Interviewer: An arginine ringed by acidic residues marks this site on a cupin domain-containing protein from Klebsiella.

The target is: GARPTGGAPQVAGAMIYGEPQDAFTCGLFSSTEGSFTMTYPFTEHATVLEGEVELTVAGGEPQRFAPGDSWFVKQGTEVEWKILTPRFVKHYLANVETR

The starting antibody Fv is: VH: QVQLVQSGAEVKKPGASVKVSCKAFGYTFTNYRMHWVRQAPGQGLEWVGWIDPLFGYTRYAQKFQGRVTMTRDTSISTAYMELSRLRSDDTAVYYCARENRGHGDALDSWGQGTMVTVSS VL: DIQMTQSPSSVSASVGDRVTIACQASQYIYSFLNWYQQRPGKAPQLLIYKASTLQSGVPSRFSGSGSGTDFTLTINSLQPEDFATYYCQQSRDERFTFGGGTKLEIK

Predicted starting complex, target first:
Amino acid sequence: GARPTGGAPQVAGAMIYGEPQDAFTCGLFSSTEGSFTMTYPFTEHATVLEGEVELTVAGGEPQRFAPGDSWFVKQGTEVEWKILTPRFVKHYLANVETR
Amino acid sequence: QVQLVQSGAEVKKPGASVKVSCKAFGYTFTNYRMHWVRQAPGQGLEWVGWIDPLFGYTRYAQKFQGRVTMTRDTSISTAYMELSRLRSDDTAVYYCARENRGHGDALDSWGQGTMVTVSS
Amino acid sequence: DIQMTQSPSSVSASVGDRVTIACQASQYIYSFLNWYQQRPGKAPQLLIYKASTLQSGVPSRFSGSGSGTDFTLTINSLQPEDFATYYCQQSRDERFTFGGGTKLEIK
Repeated sequence: GARPTGGAPQVAGAMIYGEPQDAFTCGLFSSTEGSFTMTYPFTEHATVLEGEVELTVAGGEPQRFAPGDSWFVKQGTEVEWKILTPRFVKHYLANVETR
Repeated sequence: QVQLVQSGAEVKKPGASVKVSCKAFGYTFTNYRMHWVRQAPGQGLEWVGWIDPLFGYTRYAQKFQGRVTMTRDTSISTAYMELSRLRSDDTAVYYCARENRGHGDALDSWGQGTMVTVSS
Repeated sequence: DIQMTQSPSSVSASVGDRVTIACQASQYIYSFLNWYQQRPGKAPQLLIYKASTLQSGVPSRFSGSGSGTDFTLTINSLQPEDFATYYCQQSRDERFTFGGGTKLEIK
């Protein structure tokens, strides 16, 4: 899903609960500095653990998140990510809504 | 009540370095970026850079890359700016200022300023 | 870097006048535009943030407007304490930049 839009961000993940293809998952995500855009394939609650990121939901203003800050993004939302620090880490909980 | 208290005026010769301090009071030091902004006599405001006190990340204005270093000591809630290889056109008042994300990332509190004079 | 162009560089006005100061960004900055007041010999003070929101304690005669690239600070019914230099500053980019300043002088 993610499409790089600036720099060459190096991403990694670590699952805490579930497998990558499961509807309900929880884990850690890290990235180096860079930017990318994605249409969210799941609904996500996330909290920043390290670094800072700027998220821009399509049609909205950019919003900056720092350690201790959280967001909630619904499945299907297009979001531009801009990692503002050499390293960024979040904890997330994600769920794929079924119809 | 937020307060930023800076170190005293400095007089330096060209080629030297200067290190200005900024002690923060009345808030959690590590929750807010600290900026440095300078103003040469009779001139406007010029942004120098910021430091994130929690993790120590920095960003500097391009014209200062390689000459400025920003650091902090979280145990005494103090930020520092060091400018090296000083020139006469570095003569200015140097301000620290706190960035508030809840206020559009505006600089909502400023130190009193530190005059740095560079003369031969 | 985002360049901020502020106009006019100086303005002379009388107590009671309405004054407007313009600020233009070289790139789209949404509403991430802040205004500062600096009285002679003093540190700058935040006046308006996010283009139009008054900082606590700022009199209602001050107002800000605009979004995108064009912004305006307005002072209605100028008072003696308003004679100062005003700066706009963008906070859209992590590298902040200031406008050149507008010195407001008594006529």

How do they meet?

Designer: Every structure and outcome here is predicted, with no measured binding behind it. That arginine, target Arg64, pairs with VH Glu99 and VH Asp105, while basic antibody residues meet the surrounding carboxylates. Numbering is sequential along each chain, and residues not marked VH or VL are the target's.

Interviewer: The first mutant takes VH arginine 59 to phenylalanine, VL tyrosine 30 to isoleucine and VL arginine 92 to tryptophan. The arginines pair with Glu33 and Glu54 respectively, and the tyrosine rests on Glu61 and Pro62. Would binding differ?

Designer: Yes, it is predicted to be far weaker, with no reliable pose. Losing two salt bridges may contribute, but no substitution is isolated. The start remains the working design.

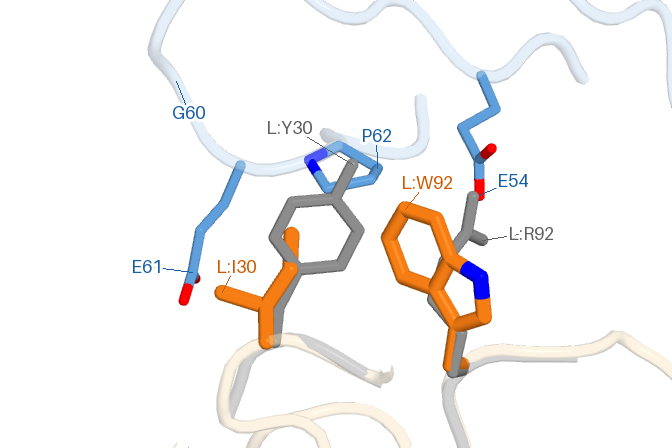
VL arginine 92 to tryptophan and tyrosine 30 to isoleucine are overlaid on the earlier pose, with old side chains gray, new ones orange, and target Glu54, Glu61 and Pro62 blue. Each close-up shows one of several predicted models, with close polar atoms joined by dashes; the discussion ignores those that don't recur across predictions.

Interviewer: Next come VH aspartate 52 to serine and VL glutamate 94 to methionine. These acids sit near target Glu52 and Glu33 respectively. Would this mutant bind less well?

Designer: No, it is predicted to bind better and becomes the working design. The pose shifts, with VL Met94 against Arg64, Phe65 and Ala66, and VH Ser52 grazing Pro67. Relief of charge repulsion is plausible at either position.

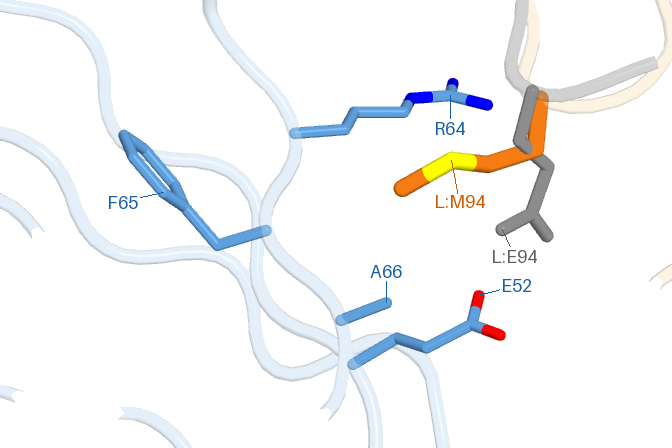
VL glutamate 94 to methionine appears in the new pose beside Arg64, Phe65 and Ala66.

Interviewer: Consider VH tyrosine 57 to phenylalanine, VH arginine 59 to tyrosine and VL tyrosine 30 to tryptophan. Both VH residues now bond to Glu52, while the VL tyrosine covers Glu61 and Pro62. Is the effect on affinity positive, negative or null?

Designer: Strongly negative in the prediction, which yields no trustworthy arrangement. Removing both partners of Glu52 could explain it, as could the bulkier tryptophan.

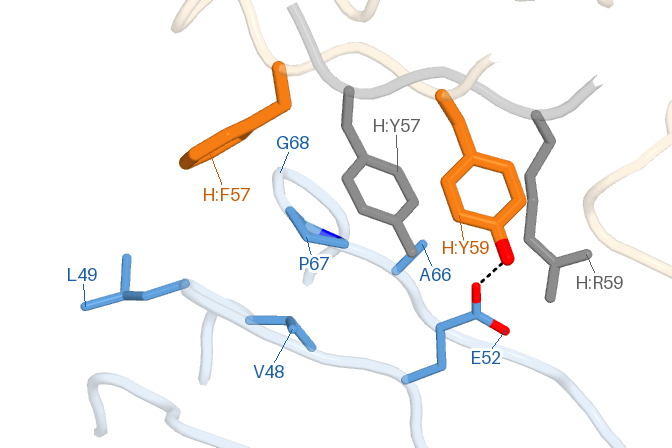
VH tyrosine 57 to phenylalanine and arginine 59 to tyrosine are shown with Glu52, Ala66 and Pro67.

Interviewer: VL Ser31 hydrogen-bonds to Glu61 through both backbone and side chain. Would VL serine 31 to asparagine alter binding?

Designer: Yes, modelled binding weakens. Asparagine still bonds to Glu61, but the backbone bond goes, as does VL Tyr30's contact with that glutamate. The longer side chain may nudge the loop away.

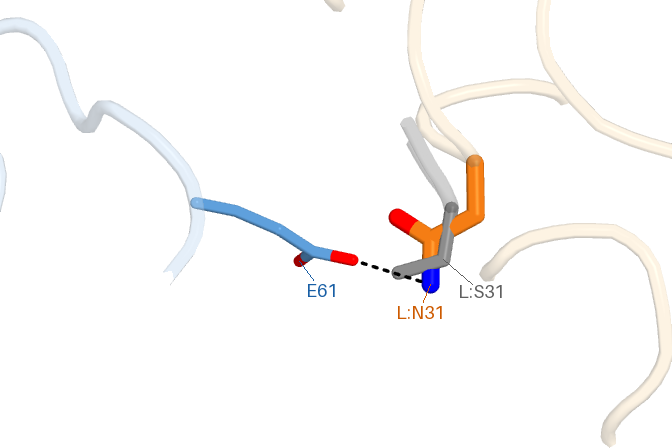
VL serine 31 to asparagine is shown beside Glu61.

Interviewer: Take VH tyrosine 57 to valine, VH arginine 59 to phenylalanine and VL tyrosine 30 to phenylalanine, replacing the same partners of Glu52, Glu61 and Pro62. Would binding suffer?

Designer: Yes, severely by prediction, and the antibody's placement is uncertain. Both VH positions lose their polar groups, and valine probably cannot cover Ala66 and Pro67 as the ring does.

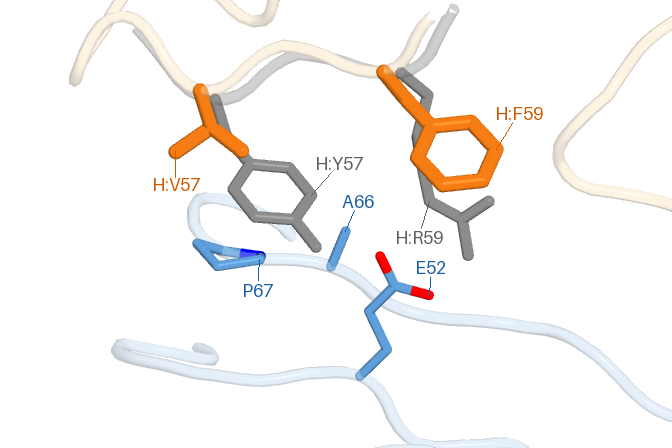
VH tyrosine 57 to valine and arginine 59 to phenylalanine are overlaid on the earlier pose near Glu52, Ala66 and Pro67.

Interviewer: What about VH tyrosine 57 to leucine with VL serine 31 to arginine? The originals hydrogen-bond to Glu52 and Glu61 respectively. Positive, negative or null?

Designer: Negative, with a large computed loss and no dependable pose. Leucine lacks the hydroxyl, and arginine, despite its complementary charge, may be too long for serine's place.

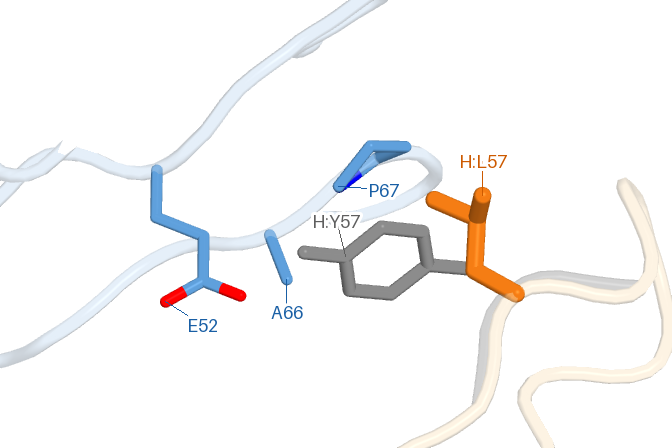
VH tyrosine 57 to leucine is overlaid on the earlier pose near Glu52, Ala66 and Pro67.

Interviewer: VL Met94 lies against Arg64, Phe65 and Ala66. Would VL methionine 94 to proline change affinity?

Designer: Yes, it is expected to fall. The pose shifts, proline only brushes Leu84, and VH Tyr57 loses its bond to Glu52. The short, rigid ring probably cannot replace methionine's packing.

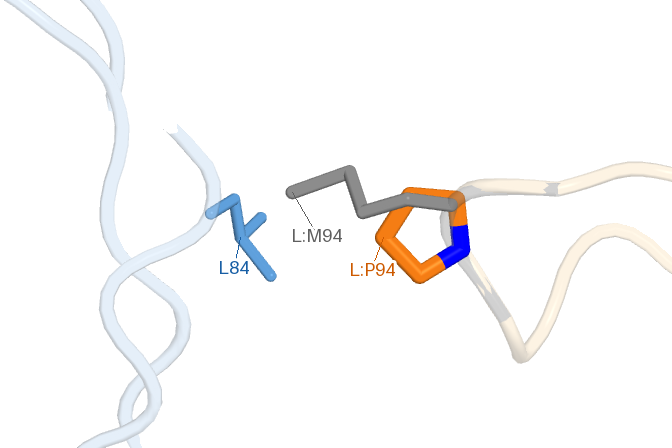
VL methionine 94 to proline appears in the new pose beside Leu84.

Interviewer: Now take VH tyrosine 57 to phenylalanine, VH arginine 59 to lysine and VL serine 31 to aspartate. The first two engage Glu52, the third Glu61. Would this bind less well than the working design?

Designer: Yes, far less well by prediction, with no convincing pose. The missing tyrosine hydroxyl, lysine's shorter reach and an acid beside Glu61 are all possible causes.

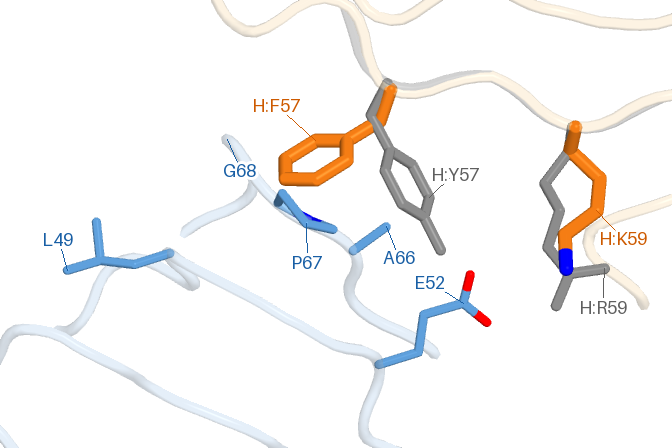
VH tyrosine 57 to phenylalanine and arginine 59 to lysine are overlaid on the earlier pose near Glu52, Ala66 and Pro67.

Interviewer: Within VH, combine arginine 33 to lysine, serine 52 to tryptophan and arginine 59 to histidine. The arginines pair with Asp69 and Glu52 respectively, and the serine skims Pro67. Which way does affinity move, if at all?

Designer: Sharply down, as modelled. In a shifted pose, lysine pairs with Glu52 and tryptophan meets Gly51, Pro67 and Thr85, but histidine hardly reaches Glu33. VH Tyr57 loses its bond to Glu52, so the added bulk may disturb its neighbours.

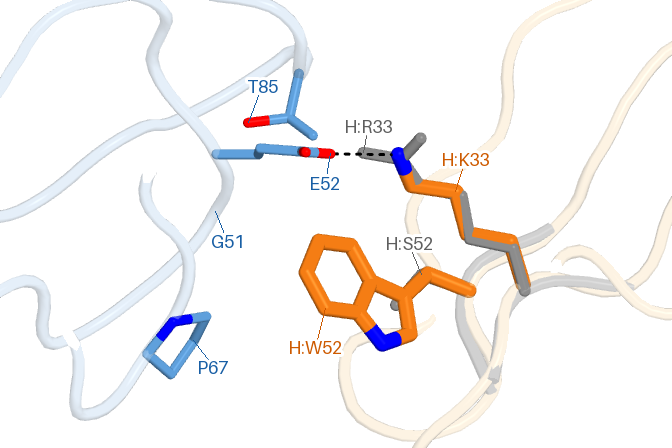
VH serine 52 to tryptophan and arginine 33 to lysine appear in the new pose with Gly51, Glu52, Pro67 and Thr85.

Interviewer: Consider VL tyrosine 30 to serine with VL phenylalanine 32 to valine. Both rings touch Glu61, and the tyrosine also touches Pro62. Any difference?

Designer: Yes, much weaker predicted binding, without a reliable placement. Smaller side chains probably leave that stretch of target loop uncovered.

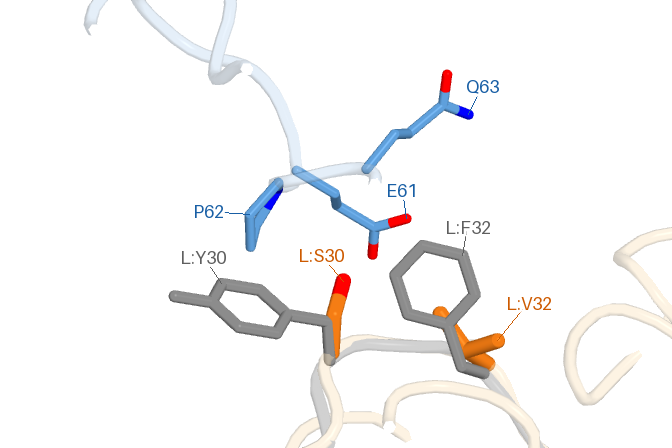
VL tyrosine 30 to serine and phenylalanine 32 to valine are overlaid on the earlier pose near Glu61, Pro62 and Gln63.

Interviewer: Next are VH aspartate 105 to tyrosine, VL methionine 94 to asparagine and VL phenylalanine 96 to valine. Only the methionine currently has steady contacts, from Arg64 to Ala66. Would binding be poorer?

Designer: No, it is predicted to improve, and this becomes the working design. The pose shifts. VH Tyr105 lies against Arg64 and hydrogen-bonds to its backbone, and VL Asn94 does likewise with Leu84, while VL Val96 makes no lasting contact. VH Arg33 and VH Ser52 now engage Glu52. Packing combined with backbone bonds may explain the gain, but credit cannot be divided.

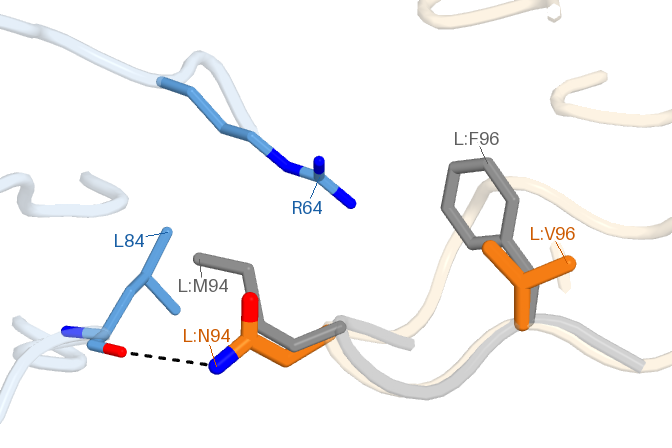
VL methionine 94 to asparagine and phenylalanine 96 to valine appear in the new pose with Arg64 and Leu84.

Interviewer: In VL, take aspartate 93 to glutamate and asparagine 94 to glutamate. The aspartate's backbone bonds to Arg64, and the asparagine bonds to Leu84. Is the effect positive, negative or null?

Designer: Negative, by prediction. The Arg64 bond survives, but VL Glu94 merely rests on Leu84. Unlike an amide, a carboxylate cannot donate a hydrogen bond, which may account for the loss.

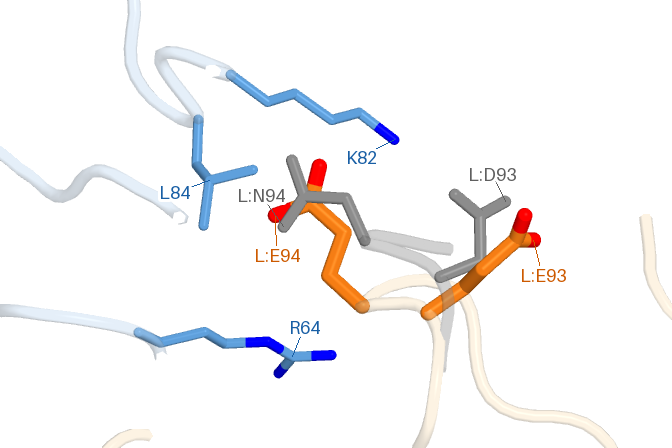
VL asparagine 94 to glutamate and aspartate 93 to glutamate are shown with Arg64, Lys82 and Leu84.

Interviewer: Then comes VH phenylalanine 55 to tyrosine with VL arginine 95 to aspartate. The ring touches Glu50 and Pro67, while the arginine has no steady target partner. Would binding differ?

Designer: No, predicted binding is essentially unchanged, so the working design stays. The tyrosine bonds to Leu49's backbone while VH Arg59 loses its bond to Leu84, perhaps an even trade.

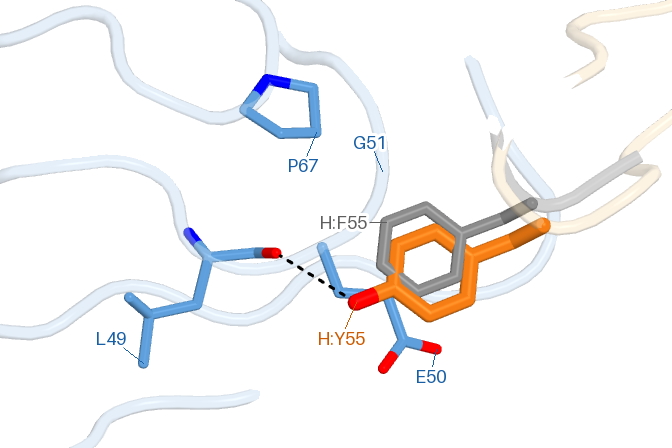
VH phenylalanine 55 to tyrosine is shown with Leu49, Glu50 and Pro67.

Interviewer: VL Arg92 pairs with Glu54, touches Pro62 and bonds through its backbone to Arg64. Would VL arginine 92 to glutamine weaken binding?

Designer: No, it is expected to bind about as well, though it is not kept. Only the backbone bond remains, suggesting that this salt bridge adds little overall.

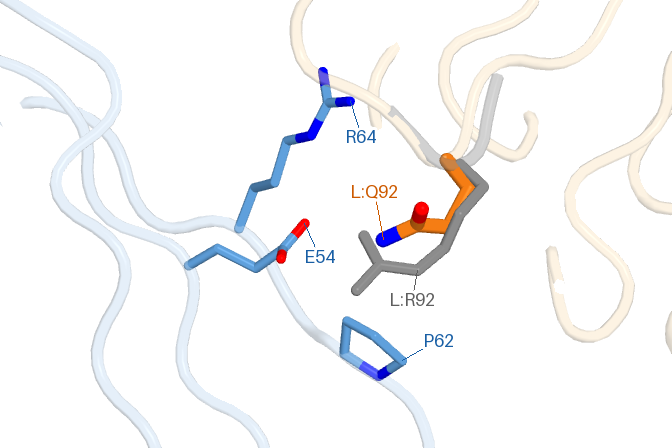
VL arginine 92 to glutamine is shown with Glu54, Pro62 and Arg64.

Interviewer: VH His103 has no steady contact with the target. Is VH histidine 103 to aspartate positive, negative or null?

Designer: Positive for predicted affinity, and it joins the working design. Aspartate makes no steady contact either, while VH Phe55 leaves Pro67 and VL Arg92 loses its backbone bond to Arg64. The contacts do not explain this gain.

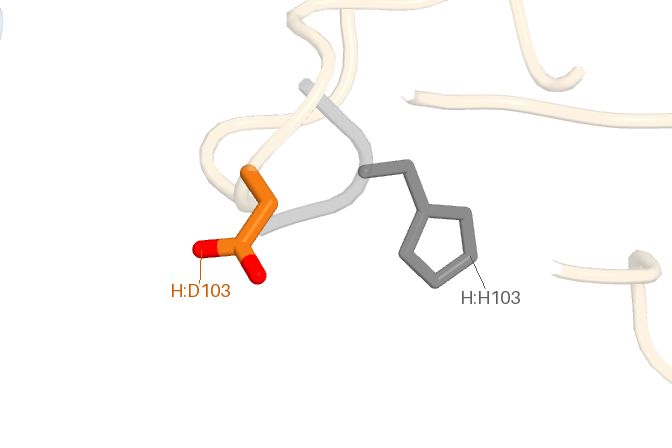
VH histidine 103 to aspartate appears in the new pose, with no target residue close enough to draw.

Interviewer: Consider VH tyrosine 57 to asparagine with VL arginine 92 to leucine. The tyrosine now bonds to Glu50 and covers Gly51, Thr85 and Pro86, and the arginine pairs with Glu54. Would affinity change?

Designer: Yes, computed affinity drops steeply, leaving no credible pose. Since glutamine is tolerated at VL position 92, losing the tyrosine is the likelier cause, though leucine may contribute.

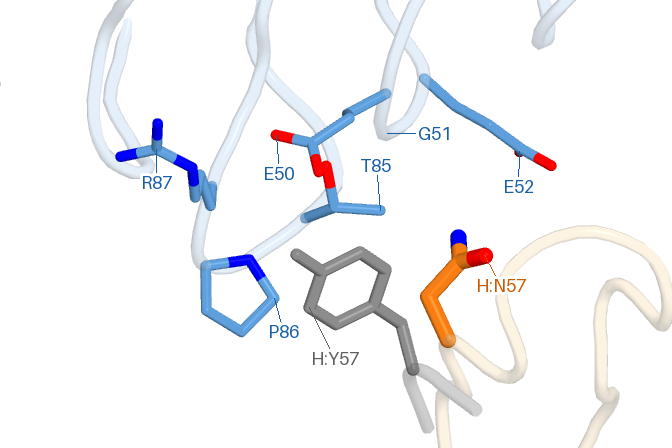
VH tyrosine 57 to asparagine is shown with Glu50, Gly51, Thr85 and Pro86.

Interviewer: VL Phe32 sits against Pro62. Would the VL phenylalanine 32 to histidine mutant bind less well?

Designer: Yes, less well in the prediction. Histidine keeps the contact, but a smaller, more polar ring probably suits proline's nonpolar face less.

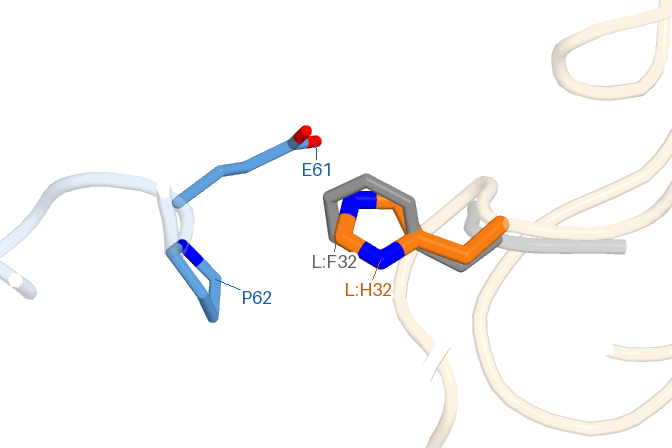
VL phenylalanine 32 to histidine is shown with Glu61 and Pro62.

Interviewer: In VH, take arginine 59 to lysine and glutamate 99 to glutamine. The arginine engages Glu33 and Leu84's backbone, and the glutamate pairs with Arg64. A gain, a loss or neither?

Designer: A predicted loss. Lysine keeps Glu33 but loses Leu84, and glutamine scarcely meets Arg64, although VL Arg92 regains its backbone bond there. Either missing interaction could be responsible.

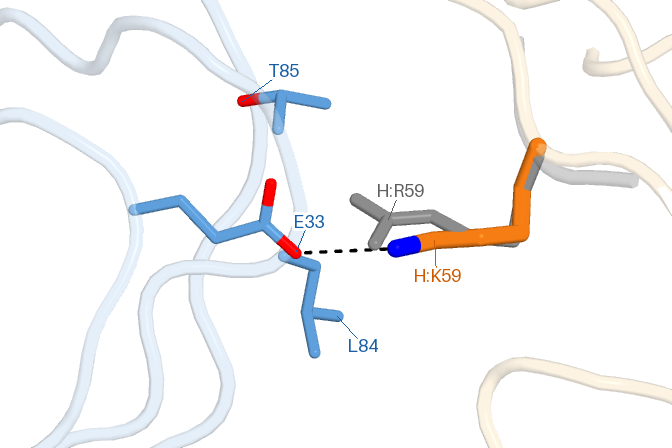
VH arginine 59 to lysine is shown with Glu33, Leu84 and Thr85.

Interviewer: Which design comes out best overall?

Designer: The one carrying VH Ser52, Asp103 and Tyr105 with VL Asn94 and Val96. It is predicted to bind far better than the start, with a confidently modelled interface.

Its sequence is: VH: QVQLVQSGAEVKKPGASVKVSCKAFGYTFTNYRMHWVRQAPGQGLEWVGWISPLFGYTRYAQKFQGRVTMTRDTSISTAYMELSRLRSDDTAVYYCARENRGDGYALDSWGQGTMVTVSS VL: DIQMTQSPSSVSASVGDRVTIACQASQYIYSFLNWYQQRPGKAPQLLIYKASTLQSGVPSRFSGSGSGTDFTLTINSLQPEDFATYYCQQSRDNRVTFGGGTKLEIK

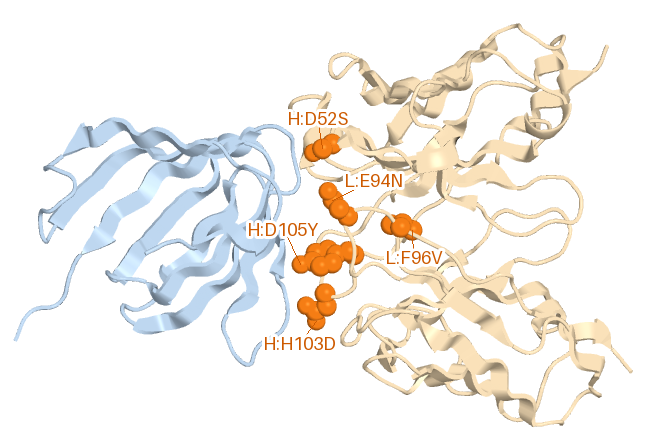
The final complex shows the target in pale blue and the binder in pale orange, with side chains that differ from the start as orange spheres.

Interviewer: So what does this target want from a binder?

Designer: The predictions favor surrounding Arg64 with an acid at VH 99 and a tyrosine at VH 105. The target's acids take basic partners: VH Arg33 for Glu52, VH Arg59 for Glu33, VH Arg101 for Asp69 and VL Lys50 for Glu61. Small, neutral hydrogen-bonding residues suit VH 52 and VL 94. Aromatic rings supply the packing, with VH Tyr57 by Glu50 and Pro86, and VL Tyr30 and VL Phe32 on Pro62. Aspartate is favored at VH 103 for unclear reasons, whereas the salt bridge from VL 92 appears dispensable.

They argue against acids facing the target's glutamates, longer side chains at VL 31, proline at VL 94 and smaller rings over Pro62. Every mutant replacing VH Tyr57 or VH Arg59 is predicted to bind more weakly, so both are best kept, although neither is ever substituted alone.